Designing a minibinder against a SnoaL-like protein

The surface we are covering is mostly β-sheet: an exposed strand, the glycine-rich loop that follows it, and neighboring strands that display both charged and hydrophobic side chains. It belongs to a SnoaL-like protein from Actinomycetes, and our binder has 69 residues. Every structure here is a model, and every effect on binding is a computed estimate that no experiment has checked.

The target sequence: MDAQRAAADVGLDGRVFVGVSNSADGDVGGETRFAYHQDGAVVWAEYAGGAVARGYLVGTRSGAELTFRYVHLDRDGATASGRCTSRVVVLPDGRLELHEEWAWESRPGAGRSVVAETRDAPPPRSAPNPL

The starting binder: SLEDLFWDLIDAVSIEDQEKARELIKEIMKEDPSILSAEDFIEGFEKNGVVLNPIGEERVAEAFEEVQQ

Predicted complex (target, then binder):
């Protein structure tokens, strides 16, 4: 199977990701975990860890590309929000990565990040997805 | 830019493109001759606005060491 076609077809539901790299202005680090969900073209996730006390994202998927907005509360009690486009990448071992370009909406700044699928850590403690 | 090269390297090591990773590491060291060791290389990411987490650091350090052999 072509890796590009695999990336377009693979579902995100139930997958957990951790931070690999980020631009210096970003809040996501190696302790930040993302629990992804997907229903058709709708994607959402809860995330927490490191500088992020609680975060949520919601958006849409088209092929291998995600477009979403996110909001999180940092450990100092401040909120931050932004937008992101993310590209699904299938690794040689079958795990996924999300290669992302993000921009803050709550403040100036933009950057890139990579998060990688993990099976070794429990999902982040978060509120149930309410809606 | 040097930041762009570091991001290209992150992408290449992620998909295990060893030939591209080697090419990029050599180009990075050419662009910044102060990079002489693995420690210098890792510090180069932060100096150029790229934060590596432990997984990312392990990947790029391994690739760097392979070029040195």
């Amino acid at each position: 199977m072509d890796a590009q076609r695999a990336a377009a077809d693979v579902g995100l539901d139930g997958r957990v990701f951790v931070g690999v790299s980020n631009s210096a202005d970003g809040d996501v680090g190696g302790e930040t975990r993302f629990a992804y969900h997907q229903d058709g073209a709708v994607v959402w996730a809860e995330y927490a860890g490191g500088a992020v006390a609680r975060g949520y994202l919601v958006g849409t998927r088209s092929g291998a590309e995600l477009t979403f907005r996110y909001v999180h509360l940092d450990r100092d009690g401040a909120t931050a929000s932004g937008r992101c486009t993310s590209r699904v990448v299938v690794l040689p071992d079958g795990r996924l990565e999300l290669h992302e370009e993000w921009a803050w909406e709550s403040r100036p700044g933009a950057g890139r990040s990579v998060v990688a699928e993990t099976r070794d850590a429990p999902p982040p403690r978060s509120a149930p997805n309410p809606l | 830019s040097l930041e762009d090269l570091f991001w290209d390297l992150i992408d290449a090591v992620s998909i295990e493109d060893q030939e591209k990773a080697r090419e990029l590491i050599k180009e990075i060291m050419k662009e910044d001759p102060s990079i002489l060791s693995a420690e210098d290389f890792i510090e180069g990411f932060e100096k150029n606005g790229v934060v590596l987490n432990p997984i990312g650091e392990e990947r790029v350090a391994e690739a760097f060491e392979e070029v040195q052999q």

At the outset, the binder's short strand and flanking loops run alongside the target's exposed strand. Binder G49, V51 and N53 make backbone hydrogen bonds with target A24, N22 and V20, respectively. From the binder's first helix, W7 rests against target S21, N22, R112 and S113, D11 reaches target H99 and R112, and S14 hydrogen-bonds to target E97. From its fourth helix, I55 leans on target V20 and R59 forms a salt bridge with E97. Each step edits the best design so far, which we call the parent, and is compared with it.

Step 1. Once S14→D + L52→P are in the sequence, predicted affinity is far lower. The binder can no longer be placed with confidence, so we have no new contacts to read. Aspartate would put a negative charge where serine bonds to target E97. Proline, replacing a leucine that only grazes target V20 and S21, could distort the binder's strand. Either may be responsible, and we keep the parent.

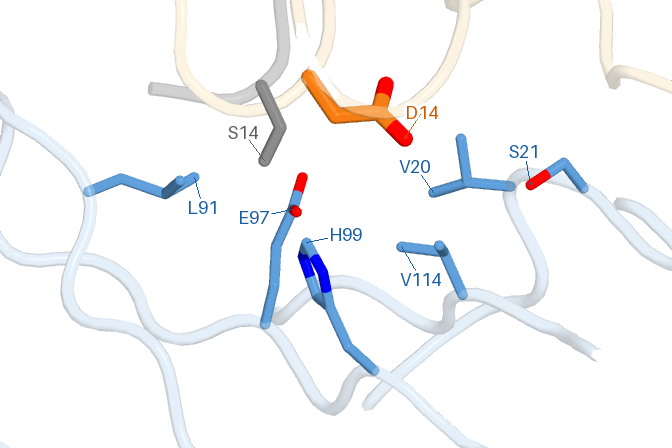
Binder S14→D near target V20, E97 and H99, with the old side chain in gray, the new one in orange and target residues in blue. Each close-up shows one of several predicted models, with close polar atoms joined by dashes; some don't hold up in repeat predictions, and the text doesn't count them.

Step 2. After S14→A + R59→L, the binder is predicted to bind much more loosely. Again the model settles on no reliable arrangement. In the parent, the helical residues S14 and R59 both engage target E97, and neither alanine nor leucine has a polar group to offer it. That suggests the carboxylate needs partners, though we cannot divide the loss between the edits. Both are dropped.

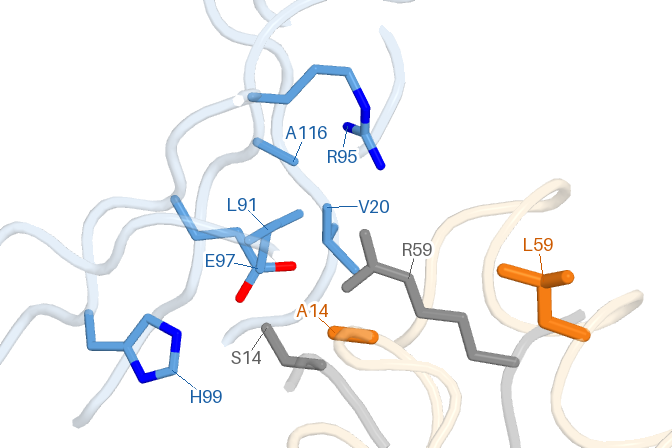
Binder S14→A + R59→L near target V20, R95, E97 and H99.

Step 3. R59→Y in the binder is expected to lower affinity for the target. Arginine forms a salt bridge with target E97, despite lying near the positive target R95. Tyrosine hydrogen-bonds to E97 and settles against target V20. A neutral bond and added packing apparently fall short of replacing the charge pair, so arginine stays.

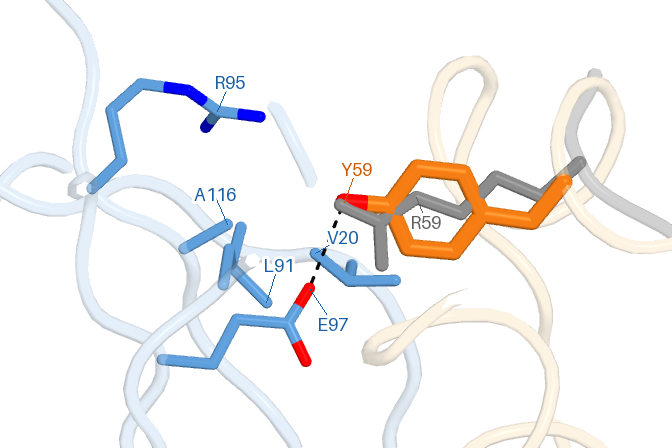
Binder R59→Y near target V20, R95 and E97.

Step 4. With E46→R + N53→F in the sequence, predicted affinity is far higher. Position 46, in the binder's third helix, has no stable contact with the target before or after. At loop position 53, asparagine's hydrogen bonds to the backbone of target G19, V20 and G30 give way to a ring that covers those residues and G29, and extends to S21, N22 and V28. The main-chain bond to V20 survives, and binder D11 now nestles against target H99. Glycines leave backbone exposed, which may suit a flat ring, but two edits arrive together here. Both go into the new parent.

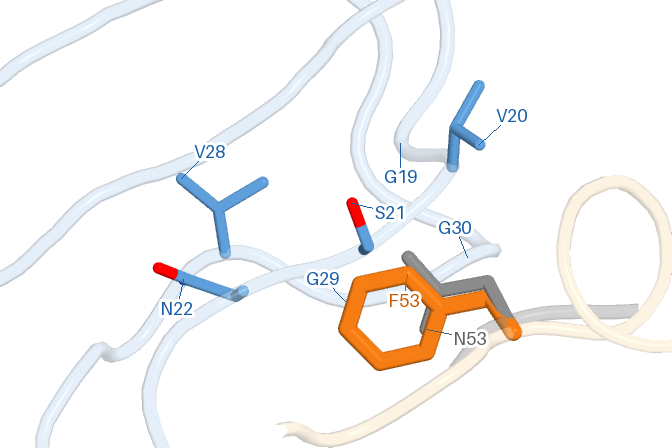
Binder N53→F near target G19, V20, S21, N22, V28, G29 and G30.

Step 5. After F53→N, the binder is expected to bind much more loosely. Asparagine recovers its hydrogen bonds but gives up target S21, N22 and V28, and binder D11 loses its packing against target H99. Because binder R46 remains, this reversal isolates position 53: the ring's broad coverage appears to be worth more than those polar bonds. We keep phenylalanine.

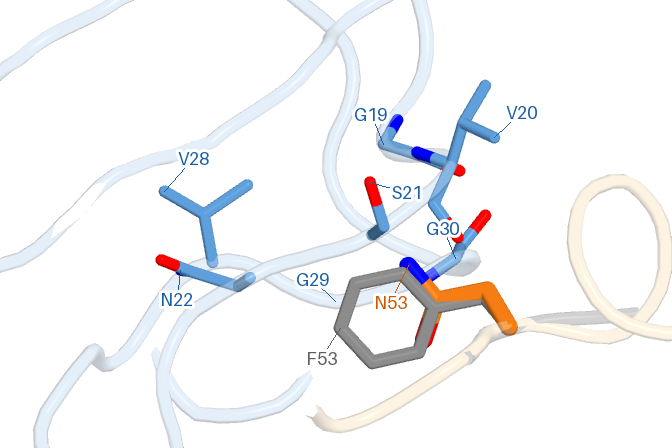
Binder F53→N near target G19, V20, S21, N22, V28, G29 and G30.

Step 6. R59→E is expected to cut affinity for the target sharply. The salt bridge with target E97 becomes a meeting of negative charges, and binder D11 again loses its packing against target H99. We might hope that glutamate would suit nearby target R95, but no such pairing appears. E97 seems to set the charge preference here, and the parent stands.

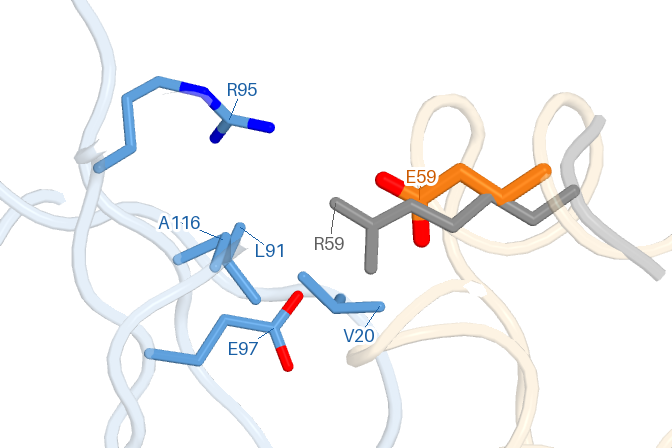
Binder R59→E near target V20, R95 and E97.

Step 7. Once L52→W + F53→V are in place, predicted affinity is far lower. The model gives no trustworthy picture of the complex. Valine is too short to cover what the ring covers, from target G19 to the loop at G30, while tryptophan adds bulk to a binder strand position that only skims the target. Either could upset the fit, and neither is kept.

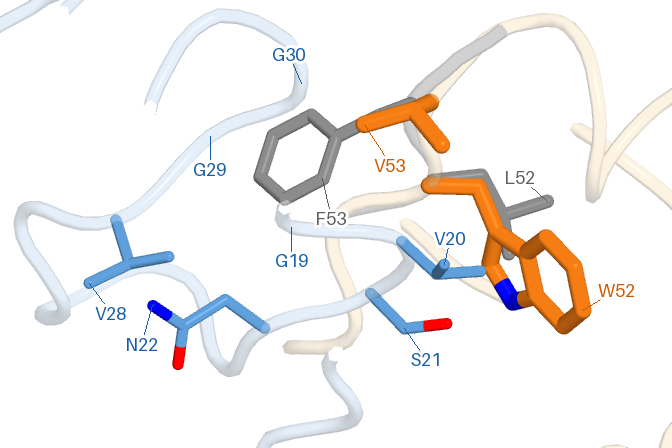
Binder L52→W + F53→V near target G19, V20, S21, N22 and G30.

Step 8. After F6→M, the binder is predicted to bind tighter. Neither side chain at this first-helix position makes a lasting contact with the target, so the interface does not explain the gain. Flexible methionine might help the binder's own helices fit together, but that is conjecture. M6 joins the parent.

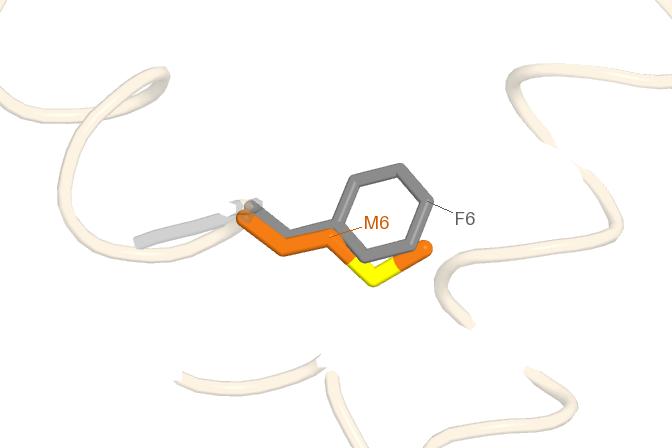
Binder F6→M, with no target residue close enough to be drawn.

Step 9. R59→L is expected to lower affinity for the target greatly. We now see this edit by itself. Leucine loses the salt bridge to target E97 and finds no stable contact in return, while binder I55 comes away from target V20. Relief from the positive charge of target R95 apparently does not compensate. Arginine remains.

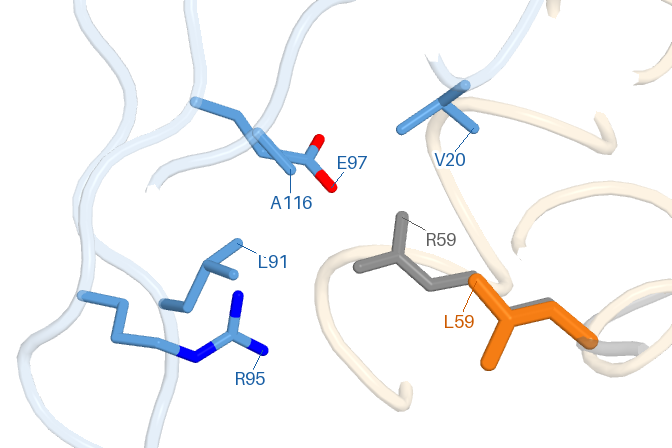
Binder R59→L near target V20, R95 and E97.

Step 10. With I15→V in the sequence, predicted affinity is about the same. At the end of the binder's first helix, both side chains just brush target V89 and P92. Trimming one carbon from so marginal a contact seems to matter little, and the parent keeps isoleucine.

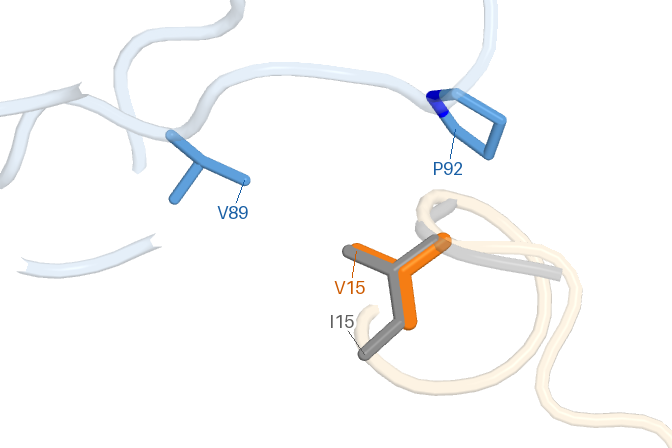
Binder I15→V near target V89 and P92.

Step 11. After S14→H, the binder is predicted to bind far more loosely. Histidine keeps a hydrogen bond to target E97 and presses against both E97 and V20. Meanwhile, a salt bridge that the current parent makes between binder D11 and target R87 disappears. Perhaps the ring is too large for this gap and shifts the helix. Added contact need not mean a better fit, and we retain serine.

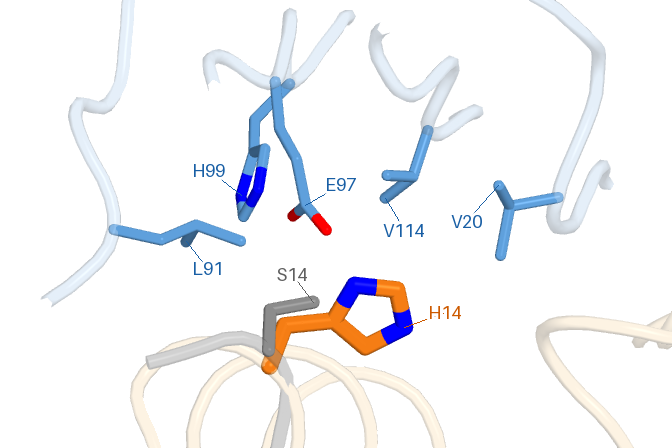
Binder S14→H near target V20, E97 and H99.

Step 12. V50→S is expected to reduce affinity for the target substantially. Valine lightly touches target N22, and serine makes similarly faint contact with N22, S23 and A24, which hardly explains such a loss. Valine does favor β-structure, so it may steady the binder's strand for pairing. It stays in the parent.

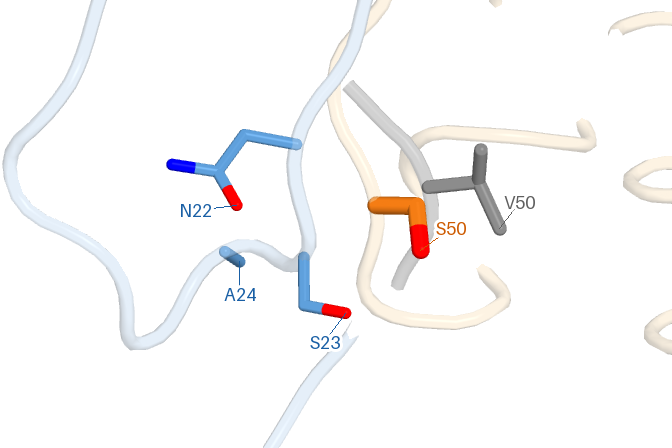
Binder V50→S near target N22, S23 and A24.

Step 13. Once G49→L + F53→R are in the sequence, predicted affinity is far lower. Leucine preserves the backbone bond to target A24 and adds packing there. Arginine bonds to the backbone of target V28 but leaves S21 and N22 uncovered. Elsewhere, binder S14 gains a hydrogen bond to target H99, and binder D11 loses its bridge to target R87. Losing the ring is a plausible cause, but so is replacing a flexible loop glycine. We discard both edits.

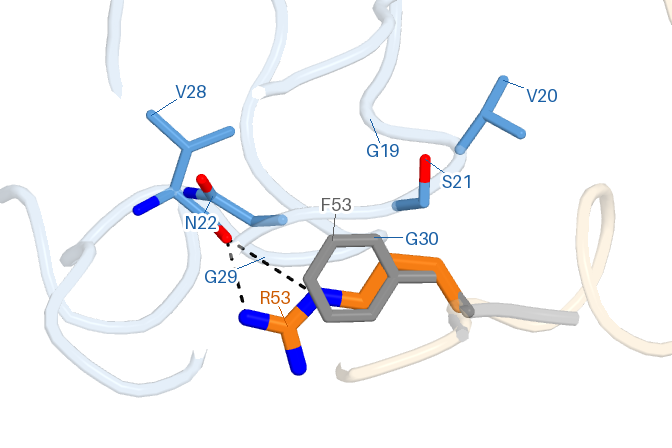
Binder F53→R near target G19, V20, V28, G29 and G30.

Step 14. After S14→R + F53→Y, the binder is expected to bind much more loosely. Tyrosine retains phenylalanine's contacts and adds a hydrogen bond to the backbone of target V28. The new arginine lies against target V20 and forms a salt bridge with E97, but the bridges from binder R59 to E97 and binder D11 to target R87 both vanish. R14 may be crowding out an existing partner, though tyrosine's own effect is unresolved. The parent is unchanged.

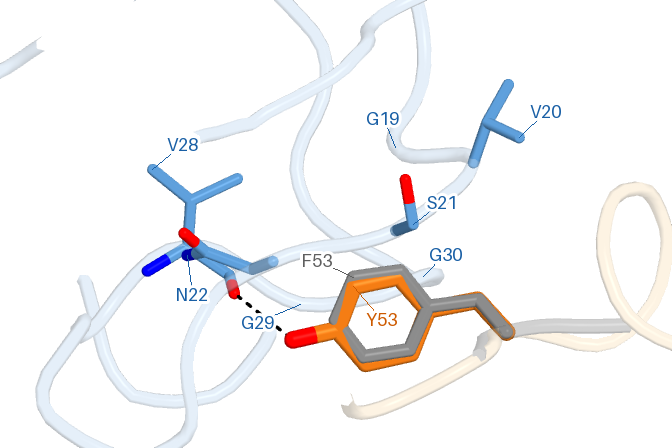
Binder F53→Y near target G19, V20, S21, N22, V28, G29 and G30.

Step 15. F53→E is expected to weaken binding to the target severely. Glutamate keeps the main-chain bond to target V20 and adds a bond to the backbone of G30, but its packing shrinks to V20, G29 and G30. As with asparagine, a polar bond seems a poor trade for coverage, and here there is also a charge with no opposite partner. Phenylalanine stays.

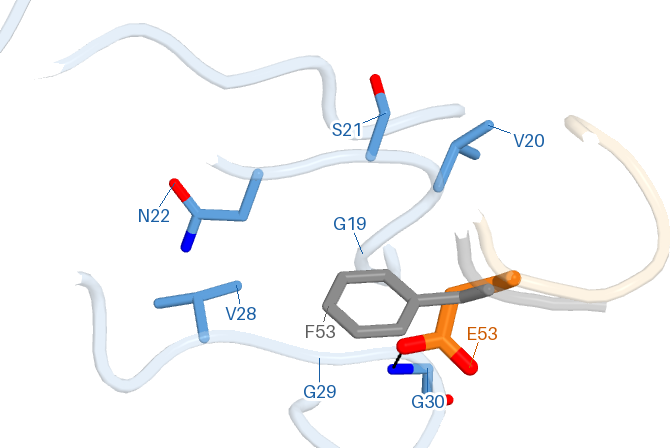
Binder F53→E near target V20, G29 and G30.

Step 16. With D11→S in place, predicted affinity is essentially unchanged. Aspartate forms salt bridges with target R87 and R112, and both hydrogen-bonds to and rests against target H99. Serine keeps only a glancing contact with H99. Those interactions may do little more than repay the cost of taking aspartate away from water. With no clear gain, the parent keeps D11.

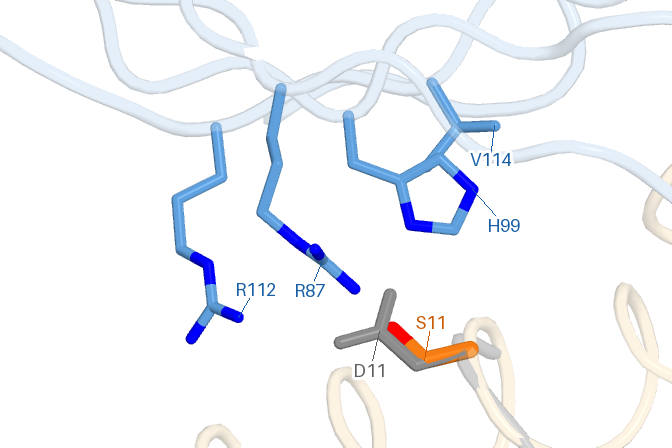
Binder D11→S near target R87, H99 and R112.

Step 17. After V50→P + F53→L, the binder is predicted to bind far more loosely. Proline grazes target N22 as valine does, while leucine falls short of the ring's contacts with N22 and V28. Binder I10 gains contact with target S21, and binder D11 loses its bridge to target R87. Reduced coverage and a proline in the binder's strand are both plausible costs that we cannot separate. Neither edit carries forward.

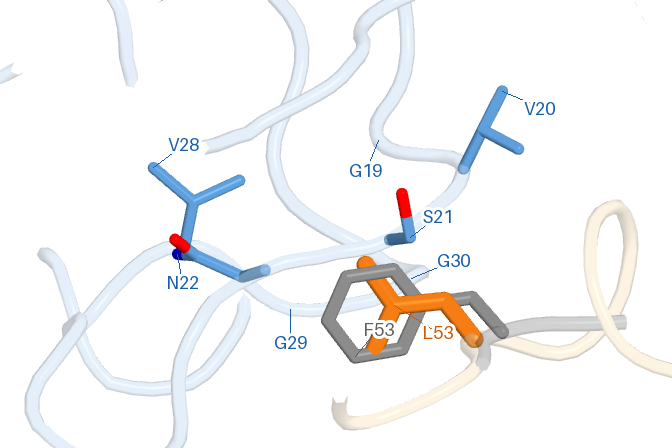
Binder F53→L near target G19, V20, S21, G29 and G30.

Step 18. E3→F in the binder is expected to lower affinity for the target. Near the start of the first helix, glutamate and phenylalanine alike only skim target S23, so the contacts offer no explanation. The ring may simply be left exposed where a charged residue is more comfortable. We keep glutamate.

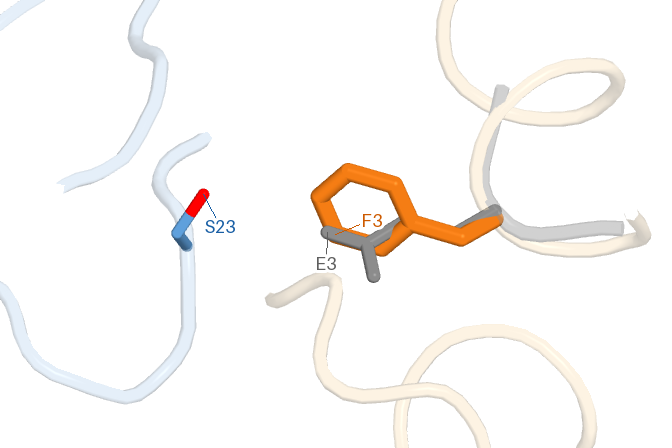
Binder E3→F near target S23.

Step 19. Once D11→Y is in the sequence, predicted affinity is higher. Tyrosine gives up the salt bridges to target R87 and R112 and the hydrogen bond to H99, and instead lies against R87, V89 and H99. Since serine removes the charge without a gain, the benefit probably comes from the ring covering this partly hydrophobic patch. Y11 carries forward.

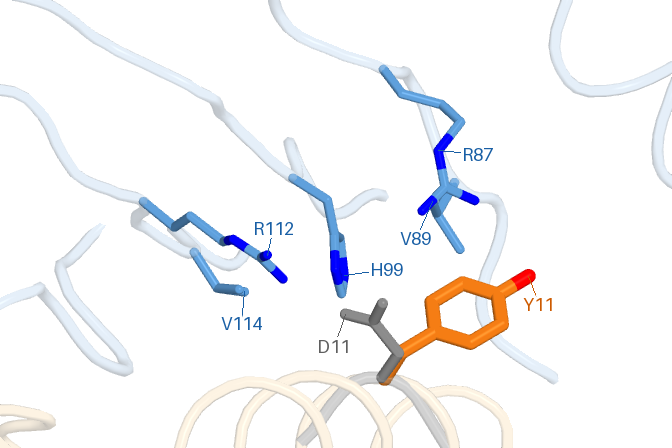
Binder D11→Y near target R87, V89, H99 and R112.

The best design overall carries F6→M + D11→Y + E46→R + N53→F. It is predicted to bind far more tightly than the starting binder, and its interface is modeled with confidence.

The final binder: SLEDLMWDLIYAVSIEDQEKARELIKEIMKEDPSILSAEDFIEGFRKNGVVLFPIGEERVAEAFEEVQQ

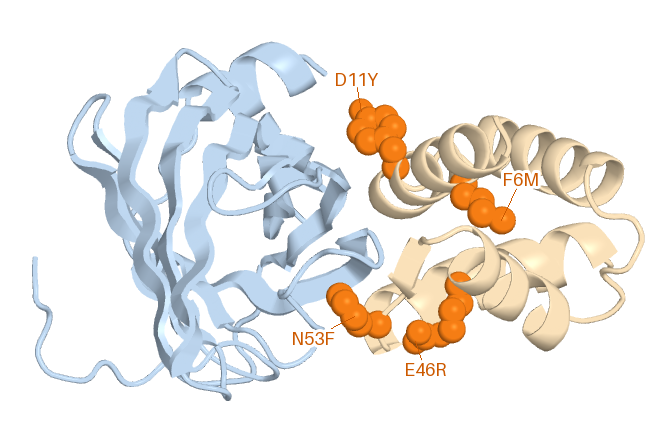
The whole final complex, with the target in pale blue, the binder in pale orange and the side chains that differ from the start as orange spheres.

So what does this target want? The predictions favor a binder that pairs its backbone with target V20, N22 and A24, and lays aromatic rings on the surrounding surface. The clearest case is phenylalanine at binder position 53, spanning target G19 to N22 and V28 to G30. Tyrosine at binder position 11 covers target R87, V89 and H99. At target E97, the models prefer a small hydrogen-bonding serine at binder position 14 and a positive arginine at 59.

They also favor valine at binder position 50 and methionine at 6, for reasons the contacts leave open. Binder W7, E16, V51 and I55 supply further packing, and binder D4 pairs with target R112 in the final model, but none of these is varied here.

The predictions argue against asparagine or glutamate in place of the ring at binder position 53, a bulky residue at 14, loss or reversal of the charge at 59, and a ring at 3 with little to cover. Prolines in the binder's strand deserve caution too, although they appear only alongside other edits.